The target was an anti-sigma factor antagonist from Micromonosporaceae.

Target sequence: MTEQPATSLDRDDGTVTVRLHGEVDVLTVDEVRMALAEAIRSRPASVVVDLADLTFIDSTGLGAIVFGFQRAREADIAFALARPPAGIHRLLVLSGVLEVIKLSA

Starting minibinder sequence: GEAEYRAAARALTRELMEAPDAEVADVVDRLNPVFAPHVRGVDVDPDDEKFDIELDIFIAIFERVAAQAGDVSPETRRNLAELQEFRAERRAAR

Computed backbone of the complex, before any changes:
């Protein structure tokens, strides 16, 4: 069993940061969906998905992020991605995700 | 079926993450024929919003690669058209 979860949440002054770790695929994507739902349910001013520790994401994982963005938009919660490693950034560009979800500094 | 779809999708995604920009069209041309035939074979709920988002993501990737990185193969263009048709069929069935 791994002691490092696929997600972790950090709350600071109206922002919930959802940090993704390792590989996000069909085996781990439900944890990502649950973390995003929890972040949104708390009604913060903003949600940031931090990708710095992410090593792989597939279309299921990208889909979960887009789904979370749609839920945040419905709730008038700001939603951004942060710190994608180079390969992840490439997927975000190729998939068109960055045309709808902004990349935070 | 689903296992073949998942394996093909993972391989495609991994190679796209790792490839230099100049090789992206070659990656798509090599792996799209492996990927595209399995998409229709996934047994998903017709109303499965999550699958439709995933299908949109793959189509967007192929459209961008076909537009940006020189020509992709005629086979890749046919497979893209078939995926776009499949998406339209799913949307009409809702």
């Amino acid at each position: 069993m791994t002691e490092q979860p696929a997600t972790s949440l950090d709350r600071d002054d109206g922002t919930v940061t959802v940090r993704l770790h390792g590989e996000v695929d069909v085996l781990t994507v439900d944890e990502v969906r649950m973390a995003l739902a929890e972040a949104i349910r708390s009604r913060p001013a903003s949600v940031v998905v931090d990708l710095a520790d992410l090593t792989f994401i597939d279309s299921t994982g990208l889909g979960a992020i887009v789904f979370g963005f749609q839920r945040a938009r419905e709730a008038d919660i700001a939603f951004a991605l942060a710190r994608p490693p180079a390969g992840i950034h490439r997927l975000l560009v190729l998939s068109g995700v960055l045309e709808v979800i902004k990349l935070s500094a | 079926g689903e296992a073949e779809y998942r394996a093909a999708a993972r391989a495609l995604t991994r190679e796209l993450m790792e490839a230099p920009d100049a090789e992206v069209a070659d990656v798509v041309d090599r792996l799209n024929p492996v990927f595209a035939p399995h998409v229709r074979g996934v047994d998903v709920d017709p109303d499965d919003e999550k699958f439709d988002i995933e299908l949109d993501i793959f189509i967007a990737i192929f459209e961008r690669v076909a537009a940006q990185a020189g020509d992709v193969s005629p086979e890749t263009r046919r497979n893209l058209a078939e995926l776009q048709e499949f998406r339209a069929e799913r949307r009409a069935a809702r």

All structures and binding outcomes described here were computed, not measured.

The short version for the binder swap Y5H was no predicted change in binding. Y5, in helix 1, only grazed target S59, and histidine made no lasting contact, suggesting a peripheral position. The starting design was retained.

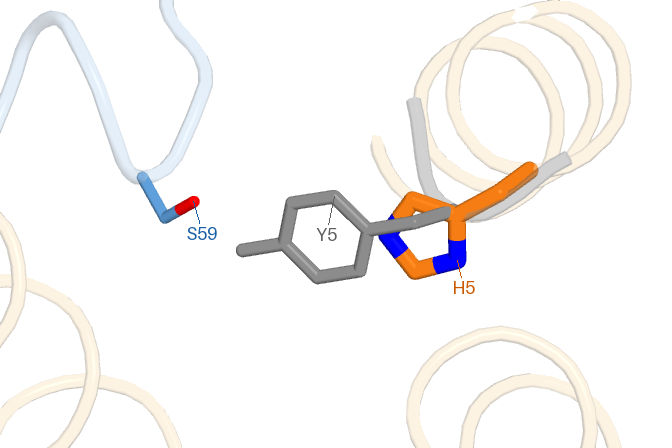
Y5H near target S59, with the old side chain in gray, the new one in orange and target residues in blue. Dashes in these pictures mark polar contacts in a single prediction; the discussion ignores those that don't recur across predictions.

Following M17I, the modelled complex was about equally stable, and the swap was not kept. M17, in binder helix 1, lay against target F56, G87, I88 and L91. Isoleucine lost I88 but held the rest, apparently enough of this largely hydrophobic patch.

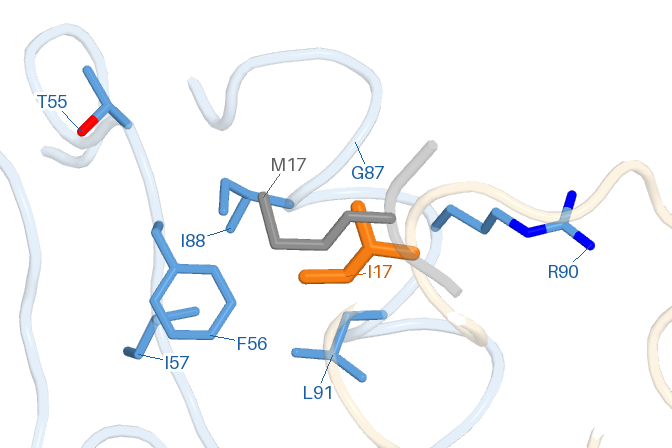
M17I with target F56, G87, I88 and L91.

Put simply, L16R with K50L was predicted to make the binder stick far less tightly. In helix 1, L16 had touched target L94 and made a backbone hydrogen bond to target R90, while K50 in helix 3 sat against the like-charged target R33. The variant could not be placed reliably and was dropped. A positive charge near target L94 and R90 may have been costly, but neither swap was tested separately.

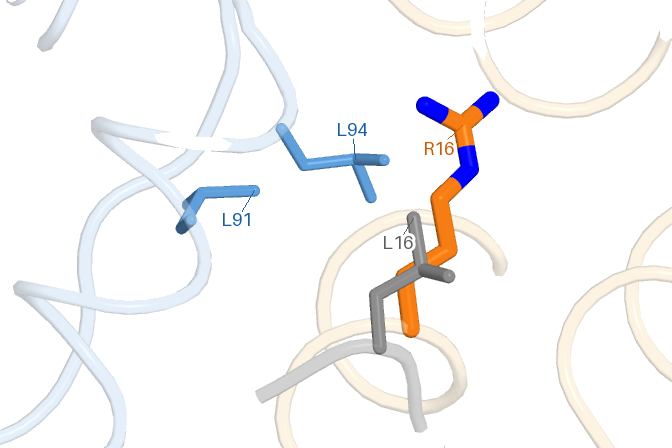
L16R with target L91 and L94.

Taken alone, the M17L variant was expected to bind less tightly than the best design so far. Leucine kept methionine's partners and added a backbone hydrogen bond to target R90, while binder I61 lost touch with target L94. These contacts did not clearly explain the decline, and M17 stayed.

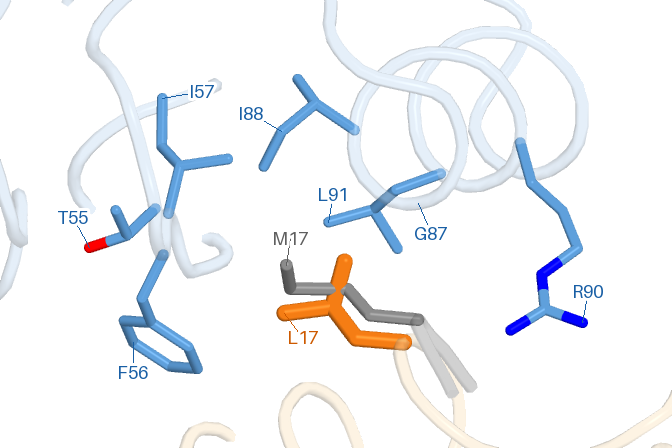
M17L with target F56, G87, I88, R90 and L91.

For A60G, the prediction was essentially unchanged binding. A60, in binder helix 3, brushed target L94 and S95, and glycine brushed only L94. Binder R64 gained packing and a hydrogen bond with target S95, with no evident net benefit, so alanine remained.

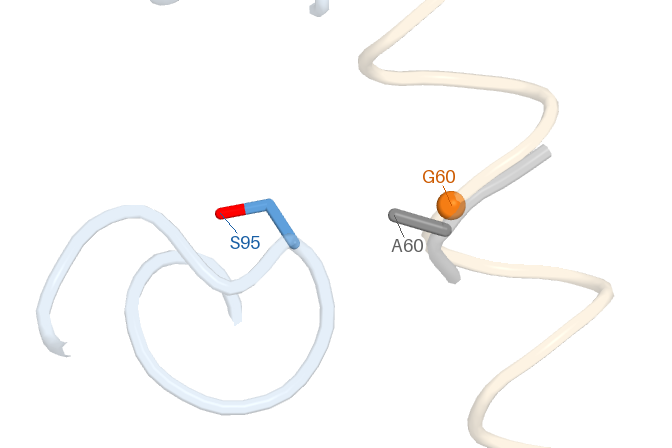
A60G with target S95.

Following F58N, the complex was computed to be more stable. F58, in binder helix 3, had rested against target S59, whereas asparagine hydrogen-bonded to it. A small polar amide probably suited the serine better than an aromatic ring did. Binder I57 also gained contact with target S59, and binder R64 bonded to the backbone of target V93. This variant became the best design so far.

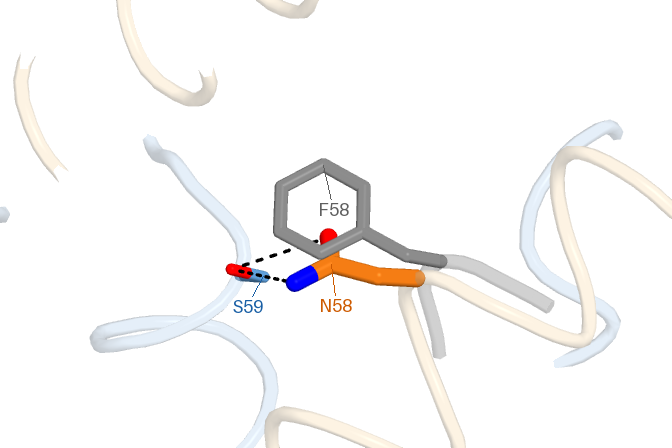
F58N with target S59.

A69S left the binder sticking much as before in the prediction. Neither alanine nor serine at this helix 3 position engaged the target consistently, and the swap was not carried forward.

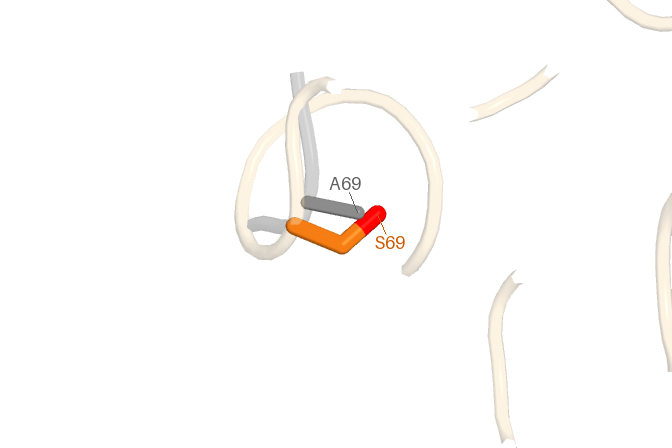
A69S, with no target residue close enough to be drawn.

On its own, R10M gave a variant expected to bind about as tightly as the best design so far. R10, in binder helix 1, formed salt bridges with target E23 and D25 and leaned on target F56. Methionine gave up the bridges but lay against D25 and F56. That packing may have compensated, or the bridges may have added little, as is common near solvent. R10 was retained.

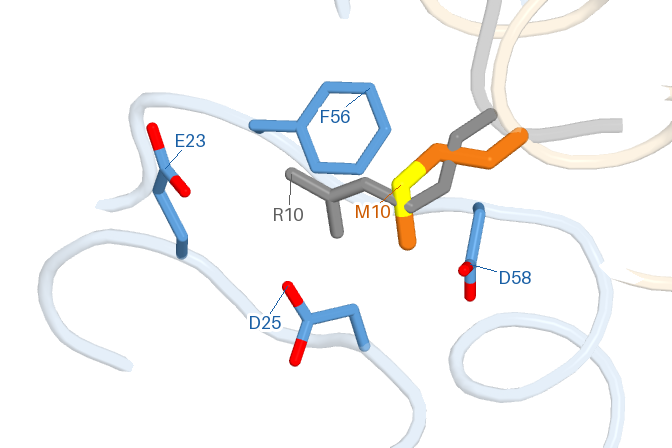
R10M with target E23, D25, F56 and D58.

The short version for R64W was far worse predicted binding. From helix 3, binder R64 had formed a salt bridge with target E99, hydrogen-bonded to the backbone of target V93 and touched target G96. Tryptophan replaced all of this with packing against target L94. The site, where a target helix ends near an acidic residue, seemed to favor a flexible positive side chain, and the swap was rejected.

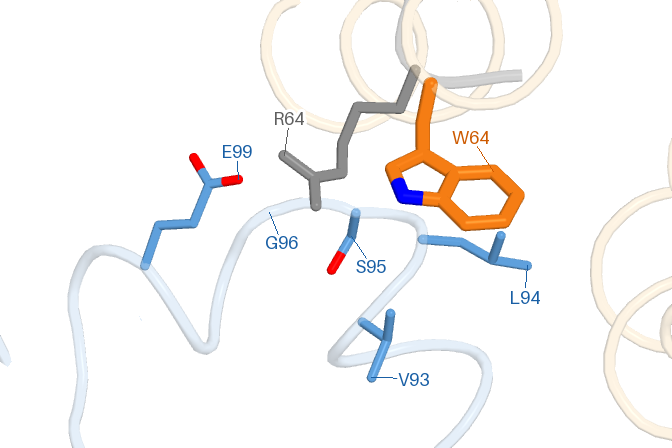
R64W with target V93, L94, S95, G96 and E99.

Following P33A and A60S together, the modelled complex was more stable. Position 33, in binder helix 2, had no persistent target contact with either residue. In helix 3, serine turned the glancing contact of A60 into a hydrogen bond with the backbone of target S95, although binder R6 lost its bond to target T60. The new bond was a plausible cause, but an indirect effect of removing a helical proline could not be excluded. Both swaps were carried forward.

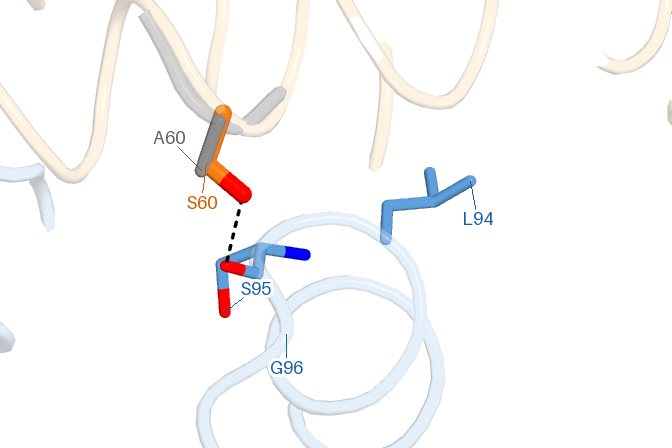
A60S with target L94, S95 and G96.

Put simply, A19E with R64F was predicted to loosen the binder's hold greatly. Binder loop residue 19 kept its backbone hydrogen bond to target R90. Phenylalanine at 64 met target L94 but gave up target G96 and the salt bridge to E99. The binder also shifted, separating its L16 from target L94 and breaking the bond from its S60 to target S95. The resemblance to R64W pointed toward the lost arginine, though A19E may have contributed. Neither swap was kept.

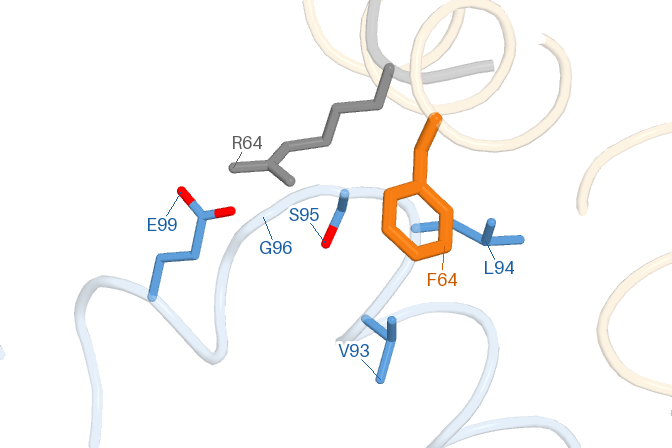
R64F with target V93, L94, S95, G96 and E99.

Taken together, I57N and I61D gave a variant expected to bind far less tightly than the best design so far. In binder helix 3, I57 had rested on target S59 and L62, and I61 on target S95. No dependable bound arrangement emerged for the variant. Burying an amide and a carboxylate in place of hydrophobic side chains was probably unfavorable, although their separate costs were unknown. Both isoleucines stayed.

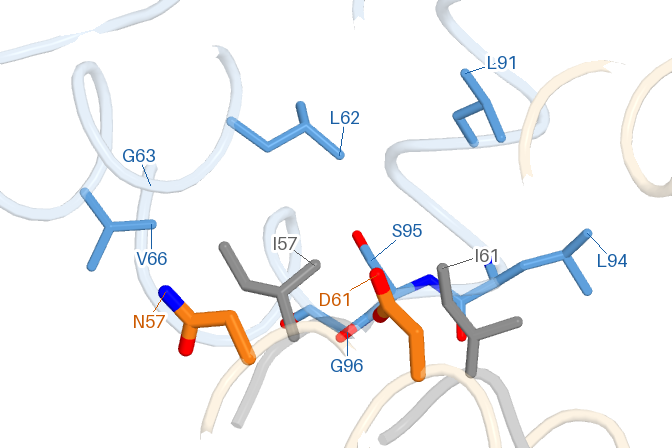
I57N and I61D, laid onto the earlier design's pose, with target L62, V66, L91, L94 and S95.

For I53G, the prediction was far better binding. I53, in binder helix 3, had pressed against target G63, V66 and F67, whereas glycine only skimmed target S59 and G63. Nearby, binder E49 gained a salt bridge with target R33, and binder K50 exchanged its charge conflict with R33 for a salt bridge with target D30. Removing the bulky side chain may have let the helix settle so that these charges could pair, outweighing the lost packing and glycine's usual cost in a helix. This variant became the best design so far.

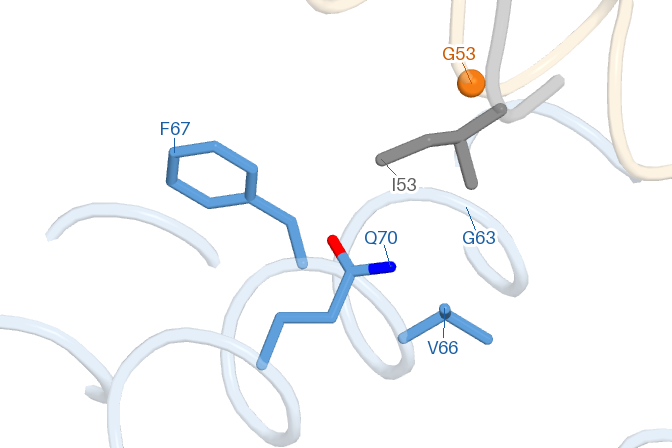
I53G with target G63, V66, F67 and Q70.

Following M17T, the computed stability of the complex was about the same. Threonine held target G87 and L91 but no longer reached F56, and binder L16 lost its backbone hydrogen bond to target R90. Since isoleucine and threonine were tolerated while leucine was not, hydrophobicity alone did not seem to govern this position. Methionine was retained.

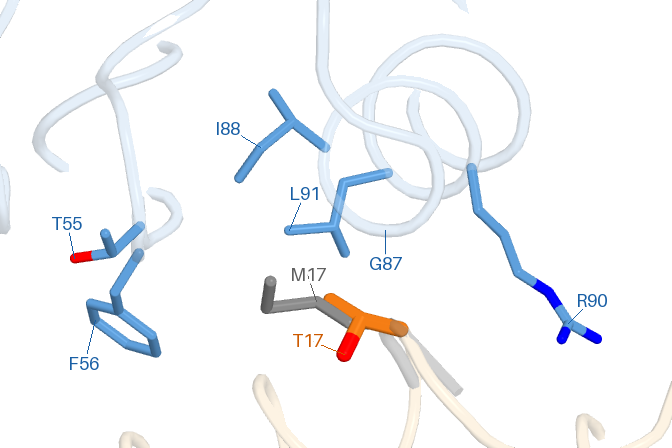
M17T with target F56, G87, R90 and L91.

In simple terms, R64K was predicted to leave the binder sticking as before. Lysine lost arginine's hydrogen bonds to the backbone of target V93 and L94, but lay along target L94, S95 and G96 and preserved the salt bridge to E99. Set beside the aromatic swaps, this suggested that the positive charge mattered more than those hydrogen bonds. R64 remained.

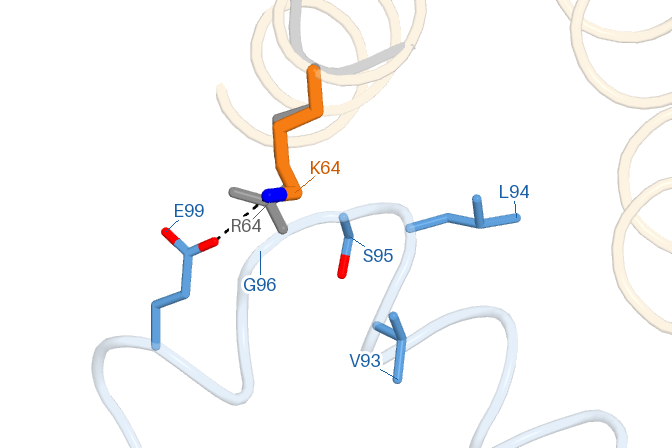
R64K with target V93, L94, S95, G96 and E99.

The variant combining A19E and E54S was expected to bind far less tightly than the best design so far. Binder loop residue 19 lost its backbone hydrogen bond to target R90 and now scarcely reached it. In helix 3, E54 had touched target S59, and serine kept that contact while adding a hydrogen bond to it and packing against target T60. Helix 1 gained some contacts, but binder R6 and T13 parted from target V26 and F56, respectively, and binder R14 lost its salt bridge to target E23. A19E had appeared in both this variant and an earlier unfavorable one, but never alone, so the cause remained unresolved. Neither swap was kept.

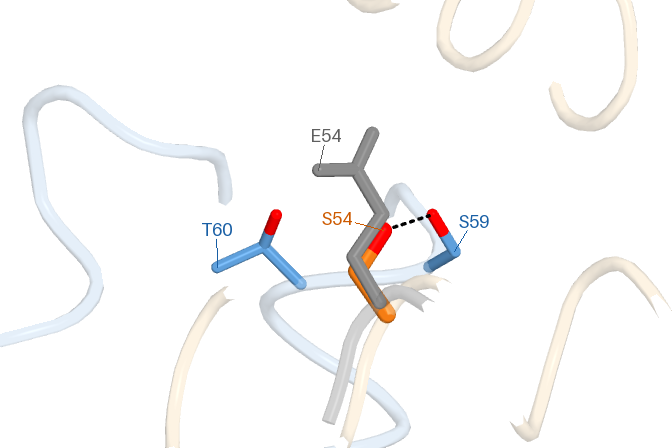
E54S with target S59 and T60.

The best design overall carried P33A, I53G, F58N and A60S. It was predicted to bind far better than the starting design, and its interface was modelled with confidence.

Final sequence: GEAEYRAAARALTRELMEAPDAEVADVVDRLNAVFAPHVRGVDVDPDDEKFDGELDINISIFERVAAQAGDVSPETRRNLAELQEFRAERRAAR

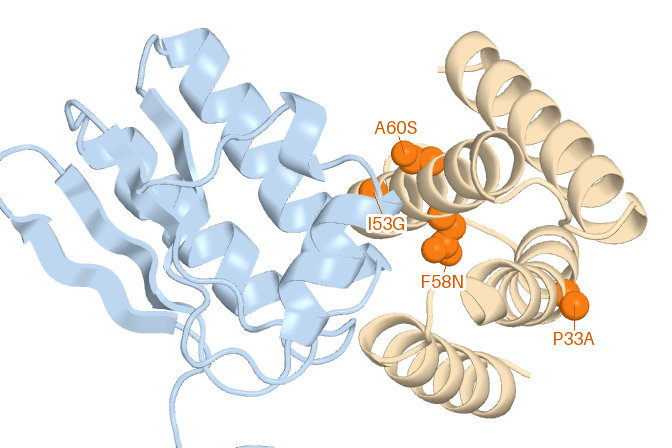
The whole final complex, with the target in pale blue, the binder in pale orange and the side chains that differ from the start as orange spheres.

Overall, the predictions favored a binder that engaged this target mainly through helices 1 and 3. Binder T13, L16 and M17 covered the hydrophobic surface around target F56, L91 and L94, while backbone hydrogen bonds from binder L16 and A19 and a salt bridge from D21 held target R90. Binder position 10 tolerated methionine, and position 17 isoleucine or threonine. Along helix 3, the favored pattern was glycine at 53, hydrophobic residues at 57 and 61, and small hydrogen-bonding residues at 58 and probably 60, facing target S59 and S95. Complementary charges flanked these positions: binder E49 and K50 opposite target R33 and D30, and arginine or lysine at 64 opposite target E99. The predictions disfavored an aromatic residue at binder position 64 and leucine at 17, along with the combinations L16R with K50L, I57N with I61D, and A19E with E54S.